User: What chemical problem does this site on the Mycoplasmatota phosphocarrier protein HPr pose for a nanobody?

Advisor: It mixes exposed hydrophobic side chains on helices with charged groups of both signs nearby. A binder has to cover the greasy surface without burying charges that lack partners.

User: Here are the sequences, each numbered sequentially rather than by an antibody scheme.

Target: MKQHRFVISSKEGLHARPAAKLSQLASTYQDRIDIIYEDCQMTLKSIIGVMSLGIPEGAEFYIQVEGRNEDEMISRVQNLLLEEGLIE

Starting nanobody: QVQLQESGGGLVQPGGSLTLSCAASGYTLEDHVVGWFRQAPGKENEGVAAIFESEGFTTYADSVKGRFTISRDNAKDTVYLRMNSLKPEDTAIYYCASVDLSRPGRRRKLYWGQGTQVTVSS

How are mutants judged?

Advisor: Nothing is measured in a lab: the structures are computed, and each outcome reflects a prediction model's assessment of the interface. Each mutant is compared with the best design so far, initially the starting nanobody.

User: What does A97I/R108I do in the binder's CDR3?

Advisor: Predicted affinity is much lower. Originally A97 grazes target I48, while R108 hydrogen-bonds to the backbone at target M51 and S52. Isoleucine has no polar side chain to offer, but the mutant cannot be placed reliably, so its contacts are unknown.

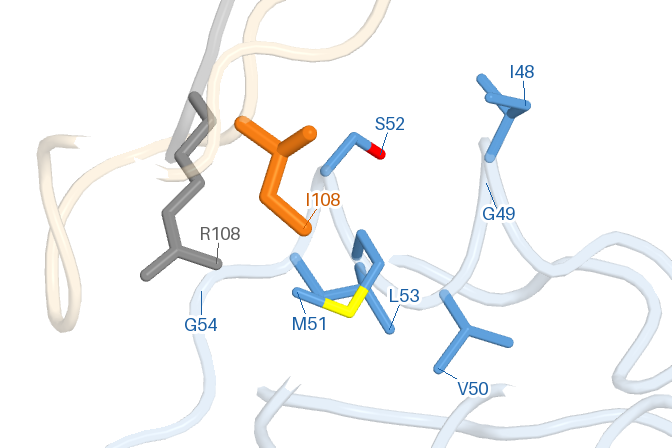
R108I overlaid on the earlier pose near target M51 and S52, with the old side chain gray, the new one orange and target residues blue. Here and below, any dashes link polar atoms that lie close in one sampled model; a bond that most other predictions lack is treated as absent in the text.

User: And G35Y/V99I/R106H?

Advisor: It scores far below the start, with no trustworthy pose. Binder G35 in CDR1 skims target I48, V99 rests against I48, M51 and S52, and R106 just reaches G54. Added bulk near I48 may crowd the interface.

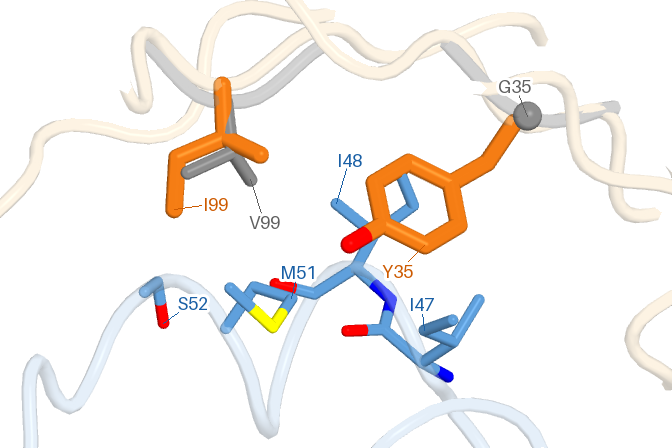
V99I and G35Y overlaid on the earlier pose beside target I47, I48, M51 and S52.

User: What about S98P/L101I?

Advisor: A large predicted loss. Binder S98 has no stable target contact, whereas L101 leans on target M51. Proline and a branched isoleucine could both reshape CDR3, but the pose is too uncertain to tell.

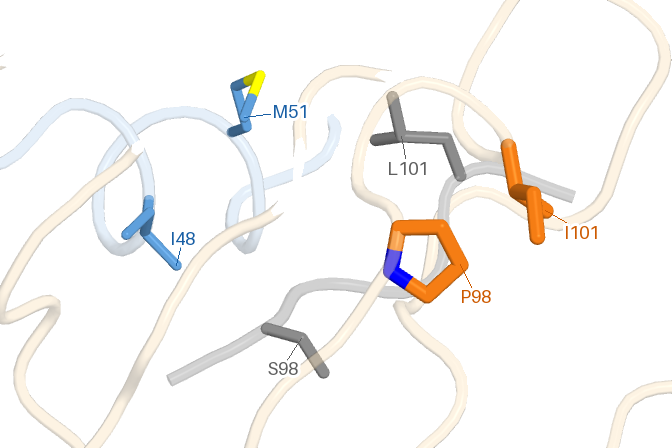
L101I and S98P with target I48 and M51.

User: How does R107I/R108N fare?

Advisor: It is predicted to bind more weakly. It removes two positive charges from CDR3, including R107, which forms a salt bridge with target E38. No dependable pose shows what takes their place.

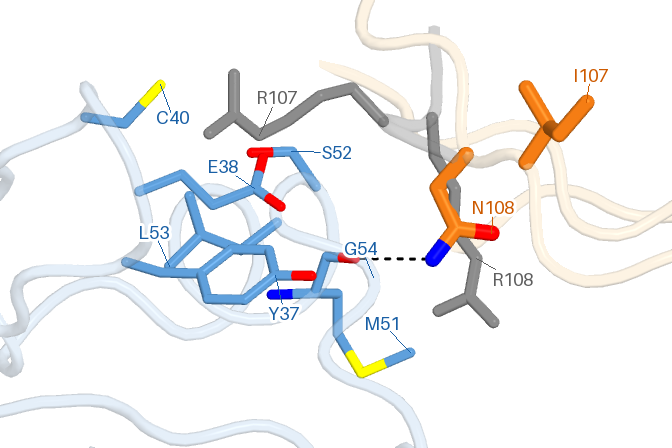
R108N and R107I with target E38, M51 and S52.

User: And A50F/R107S?

Advisor: Predicted affinity drops, and the placement is unresolved. Serine cannot keep the salt bridge to target E38, and phenylalanine may be too large where CDR2's A50 brushes target I47.

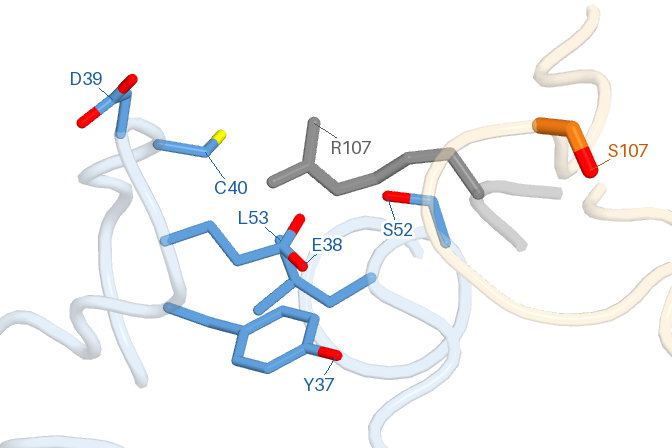
R107S overlaid on the earlier pose near target E38, D39 and L53.

User: What happens with G35S/F57N?

Advisor: This scores below the start, without a settled pose. The binder's F57 ring in CDR2 covers target R17 and A20, which a small polar asparagine would probably do poorly. Serine also adds a hydroxyl near target I48.

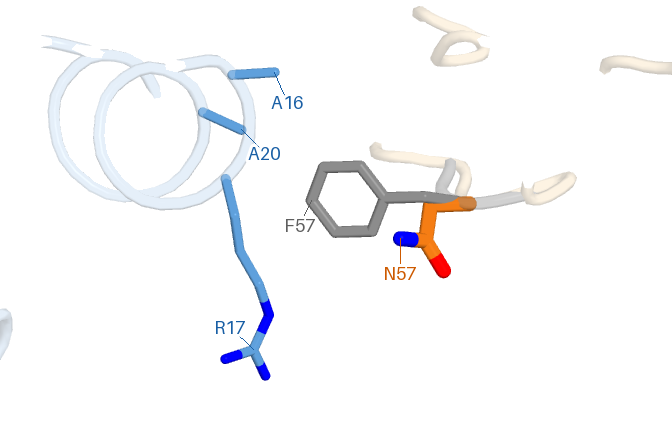
F57N overlaid on the earlier pose beside target A16, R17 and A20.

User: How about V33P/R107E?

Advisor: A predicted loss. Binder V33 in CDR1 sits against target I48 and M51, and proline may distort that loop. Glutamate at 107 could repel target E38. Both are inferences, since the mutant's position is uncertain.

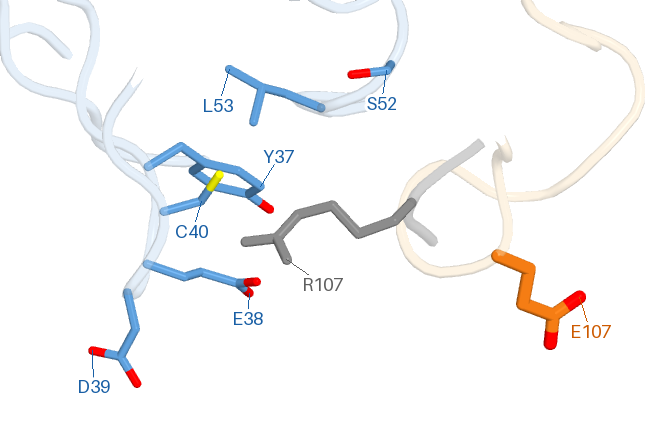
R107E overlaid on the earlier pose near target E38 and D39.

User: And V99Q/R107F/R108N?

Advisor: It is expected to bind more weakly. A polar amide replaces the valine facing target I48 and M51, and both arginines go. With no reliable pose, their shares cannot be separated.

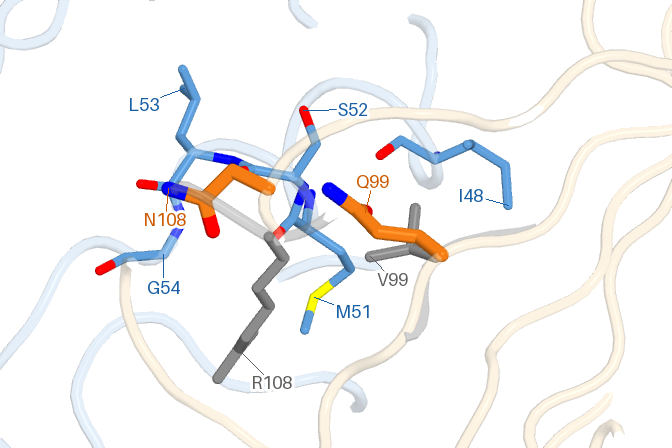
V99Q and R108N overlaid on the earlier pose by target I48, M51 and S52.

User: What does A97G/S98D/R108K give?

Advisor: Lower predicted affinity. Lysine keeps the charge at binder 108 but may not reproduce arginine's hydrogen bonding to the target backbone at M51. Glycine and aspartate could also unsettle CDR3, and the modelled pose is inconclusive.

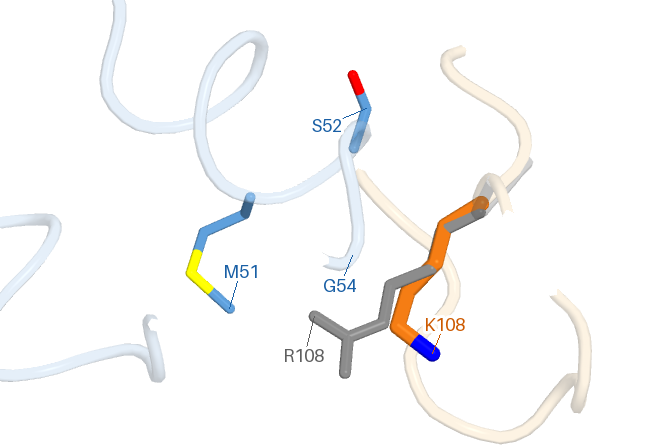
R108K with target M51, S52 and G54.

User: And F57W/T59L/V99Y?

Advisor: This scores well below the start and has no credible placement. All three side chains grow, including binder 59, which lightly touches target A20 and Q24. Tyrosine may not fit where V99 meets target I48, M51 and S52.

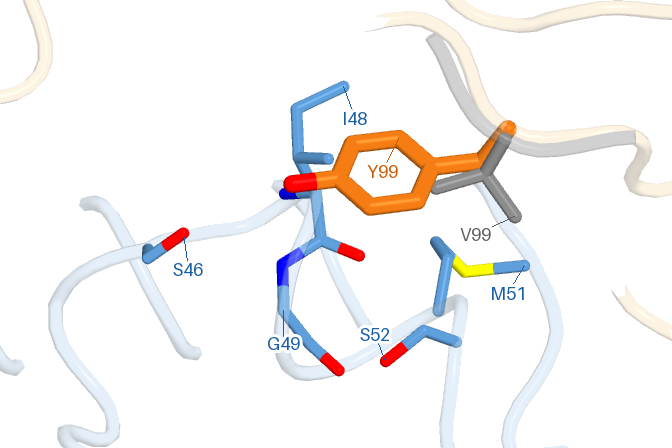
V99Y overlaid on the earlier pose against target I48, M51 and S52.

User: What about V33I/A50N?

Advisor: It is predicted to bind more tightly and becomes the best design so far. Binder I33 keeps valine's contacts with target I48 and M51 and adds I47. N50 presses on I47, which alanine only brushed, and F57 takes over from F52 against that residue. Fuller coverage of I47 may explain the gain, though neither mutation is isolated.

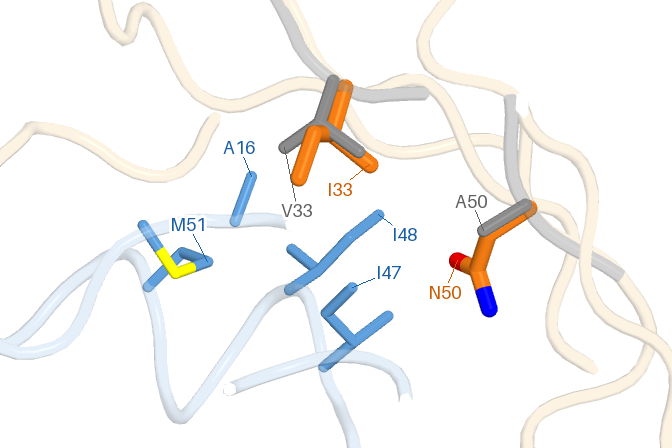
V33I and A50N with target I47, I48 and M51.

User: Building on that, what does F57E/L101I/R106T do?

Advisor: Predicted affinity falls. Binder F57 covered target A16, R17, A20 and I47, whereas E57 only forms a salt bridge with R17, and binder E55 loses its own bonds to that arginine. I101 still touches target M51, and T106 gains a backbone hydrogen bond with G54. The new polar contacts apparently do not repay what is lost.

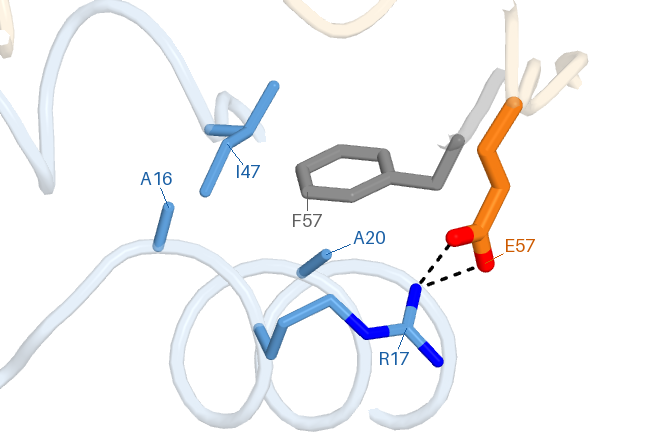
F57E with target A16, R17, A20 and I47.

User: And F52I/E53D/L110I?

Advisor: A predicted gain, and all three are carried forward. In CDR2, I52 reaches target A16, A20 and I47, where phenylalanine met only A16. D53 forms a salt bridge with target R17, whereas E53 had no lasting contact. In CDR3, I110 keeps target I48 and adds S52. These additions seem to outweigh F57 leaving A16 and I47, and E55 losing a backbone hydrogen bond to R17.

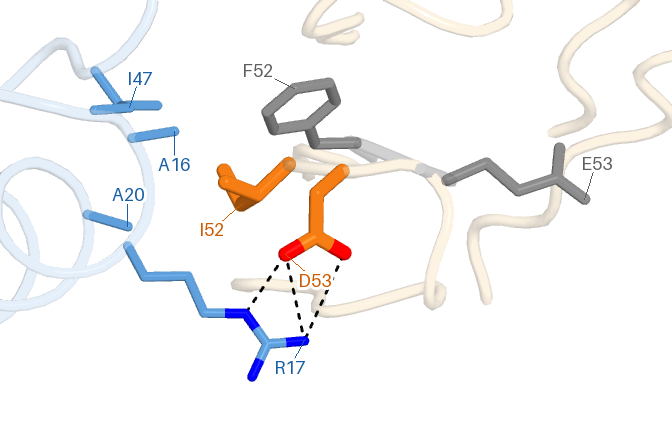
F52I and E53D with target A16, R17, A20 and I47.

User: What comes of I33A/E55I/L101V?

Advisor: It scores above the best design so far and replaces it. Binder I55 trades a salt bridge with target R17 for nonpolar contact with A16 and R17. V101 keeps target M51 and adds A16, V99 gains M51, and G105 makes a backbone hydrogen bond with G54.

Meanwhile A33 gives up nearly all of isoleucine's contacts, I52 leaves target A16 and A20, and D53 loses its salt bridge. The smaller side chains may let the loops settle differently, and the R17 salt bridges appear dispensable.

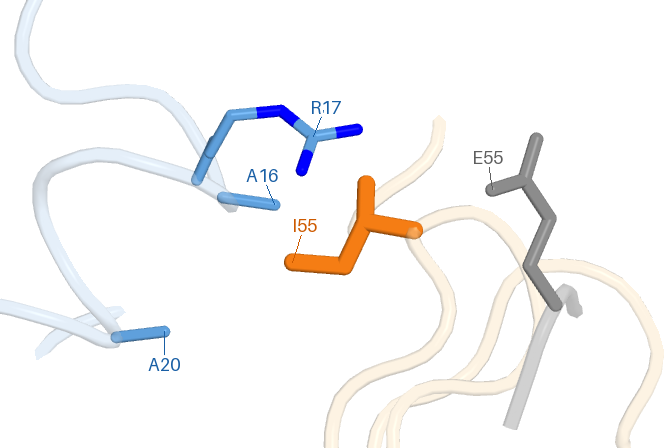
E55I with target A16, R17 and A20, the old binder overlaid on the new pose.

User: How does T59G/R107L compare?

Advisor: It is predicted to bind more weakly. Binder R107 now pairs with both target E38 and D39 while lying against L53, and leucine retains only L53. Glycine loses T59's contact with target Q24, and the G105 backbone bond also goes.

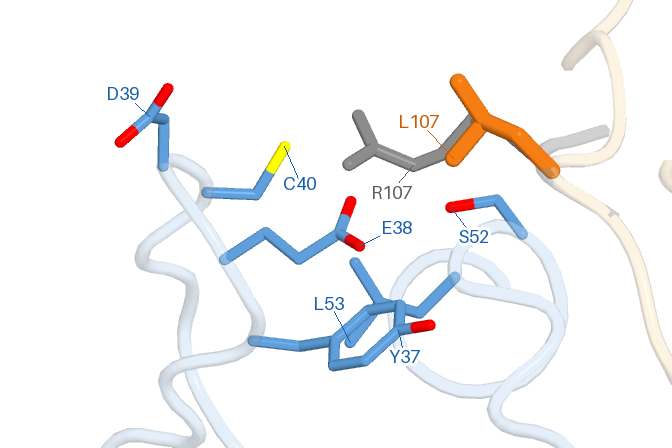
R107L with target E38, D39 and L53.

User: And V34L/R107S?

Advisor: Predicted affinity is lower. Binder 34 only skims target I48 either way, but S107 loses both salt bridges and merely grazes target S52, L53 and G54. V101 leaves A16 and G105 loses its bond, although F57 gains I47. Arginine's charge and reach probably both matter.

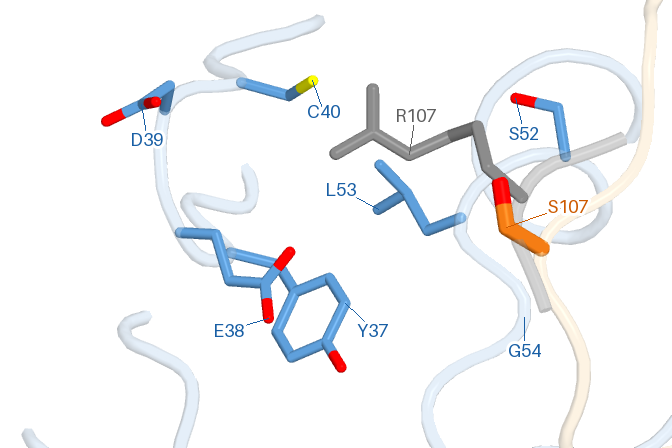
R107S with target E38, D39, S52, L53 and G54.

User: What about G35A/R108W?

Advisor: This scores below the best design so far. Binder A35 meets target I48 more fully than glycine did. W108 keeps the backbone hydrogen bond with target S52 but loses arginine's close fit against it. These small changes do not clearly explain the result.

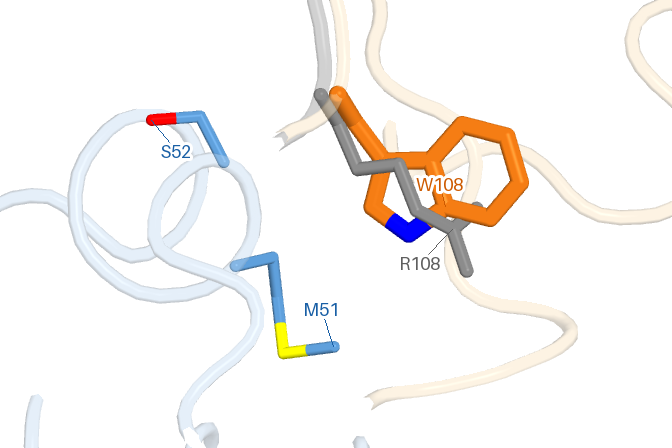
R108W with target M51 and S52.

User: And G35R/I55V/G105L?

Advisor: A large predicted loss, with no dependable pose. Arginine puts bulk and charge beside target I48, valine shortens the side chain covering A16 and R17, and leucine may disturb the backbone bond from binder 105 to target G54.

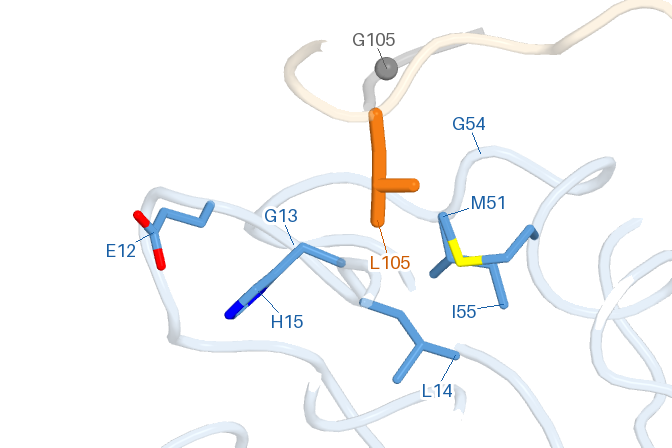
G105L with target H15, M51 and G54.

User: What does I55R/G105A do?

Advisor: It is predicted to bind far more weakly. Binder R55 holds no steady contact, perhaps repelled by target R17, and A105 loses the backbone bond to G54. F57, V101 and R107 lose their hold on target A20, A16 and L53, respectively. New contacts from R106 to target Y37 and E38, and from I52 to M51, apparently do not compensate.

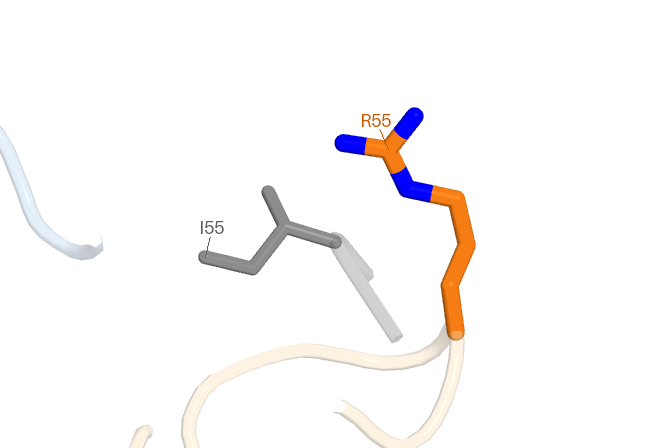
I55R, with the old binder overlaid on the new pose and no target residue near enough to draw.

User: Which design is best overall?

Advisor: The one carrying V33A/A50N/F52I/E53D/E55I/L101V/L110I. Its predicted affinity is far higher than the start's, and its interface is confidently modelled.

Final nanobody: QVQLQESGGGLVQPGGSLTLSCAASGYTLEDHAVGWFRQAPGKENEGVANIIDSIGFTTYADSVKGRFTISRDNAKDTVYLRMNSLKPEDTAIYYCASVDVSRPGRRRKIYWGQGTQVTVSS

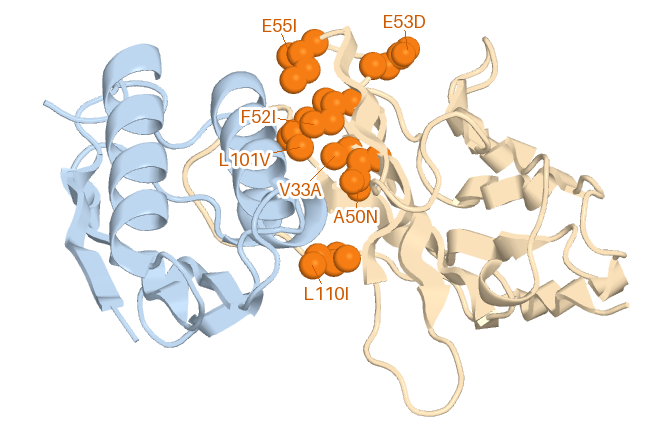
The whole final complex, with the target pale blue, the binder pale orange and side chains that differ from the start as orange spheres.

User: So what does this target want from a binder?

Advisor: The predictions favor mostly compact, nonpolar coverage of its helices. Binder V99, I110 and framework F37 meet target I48, N50 and I52 meet I47, and V99 and V101 meet M51. I55 covers target A16 and R17, while the F57 ring covers A20 and, with T59, Q24.

Beside that patch, they favor arginine at binder 107 for target E38 and D39, arginine at 108 against S52, and glycine at 105 for the backbone bond to G54.

They disfavor mutants that replace those residues, enlarge binder 35 or 99, make 57 polar, or put a positive charge at 55. Every mutant changes several positions, so these preferences remain inferences.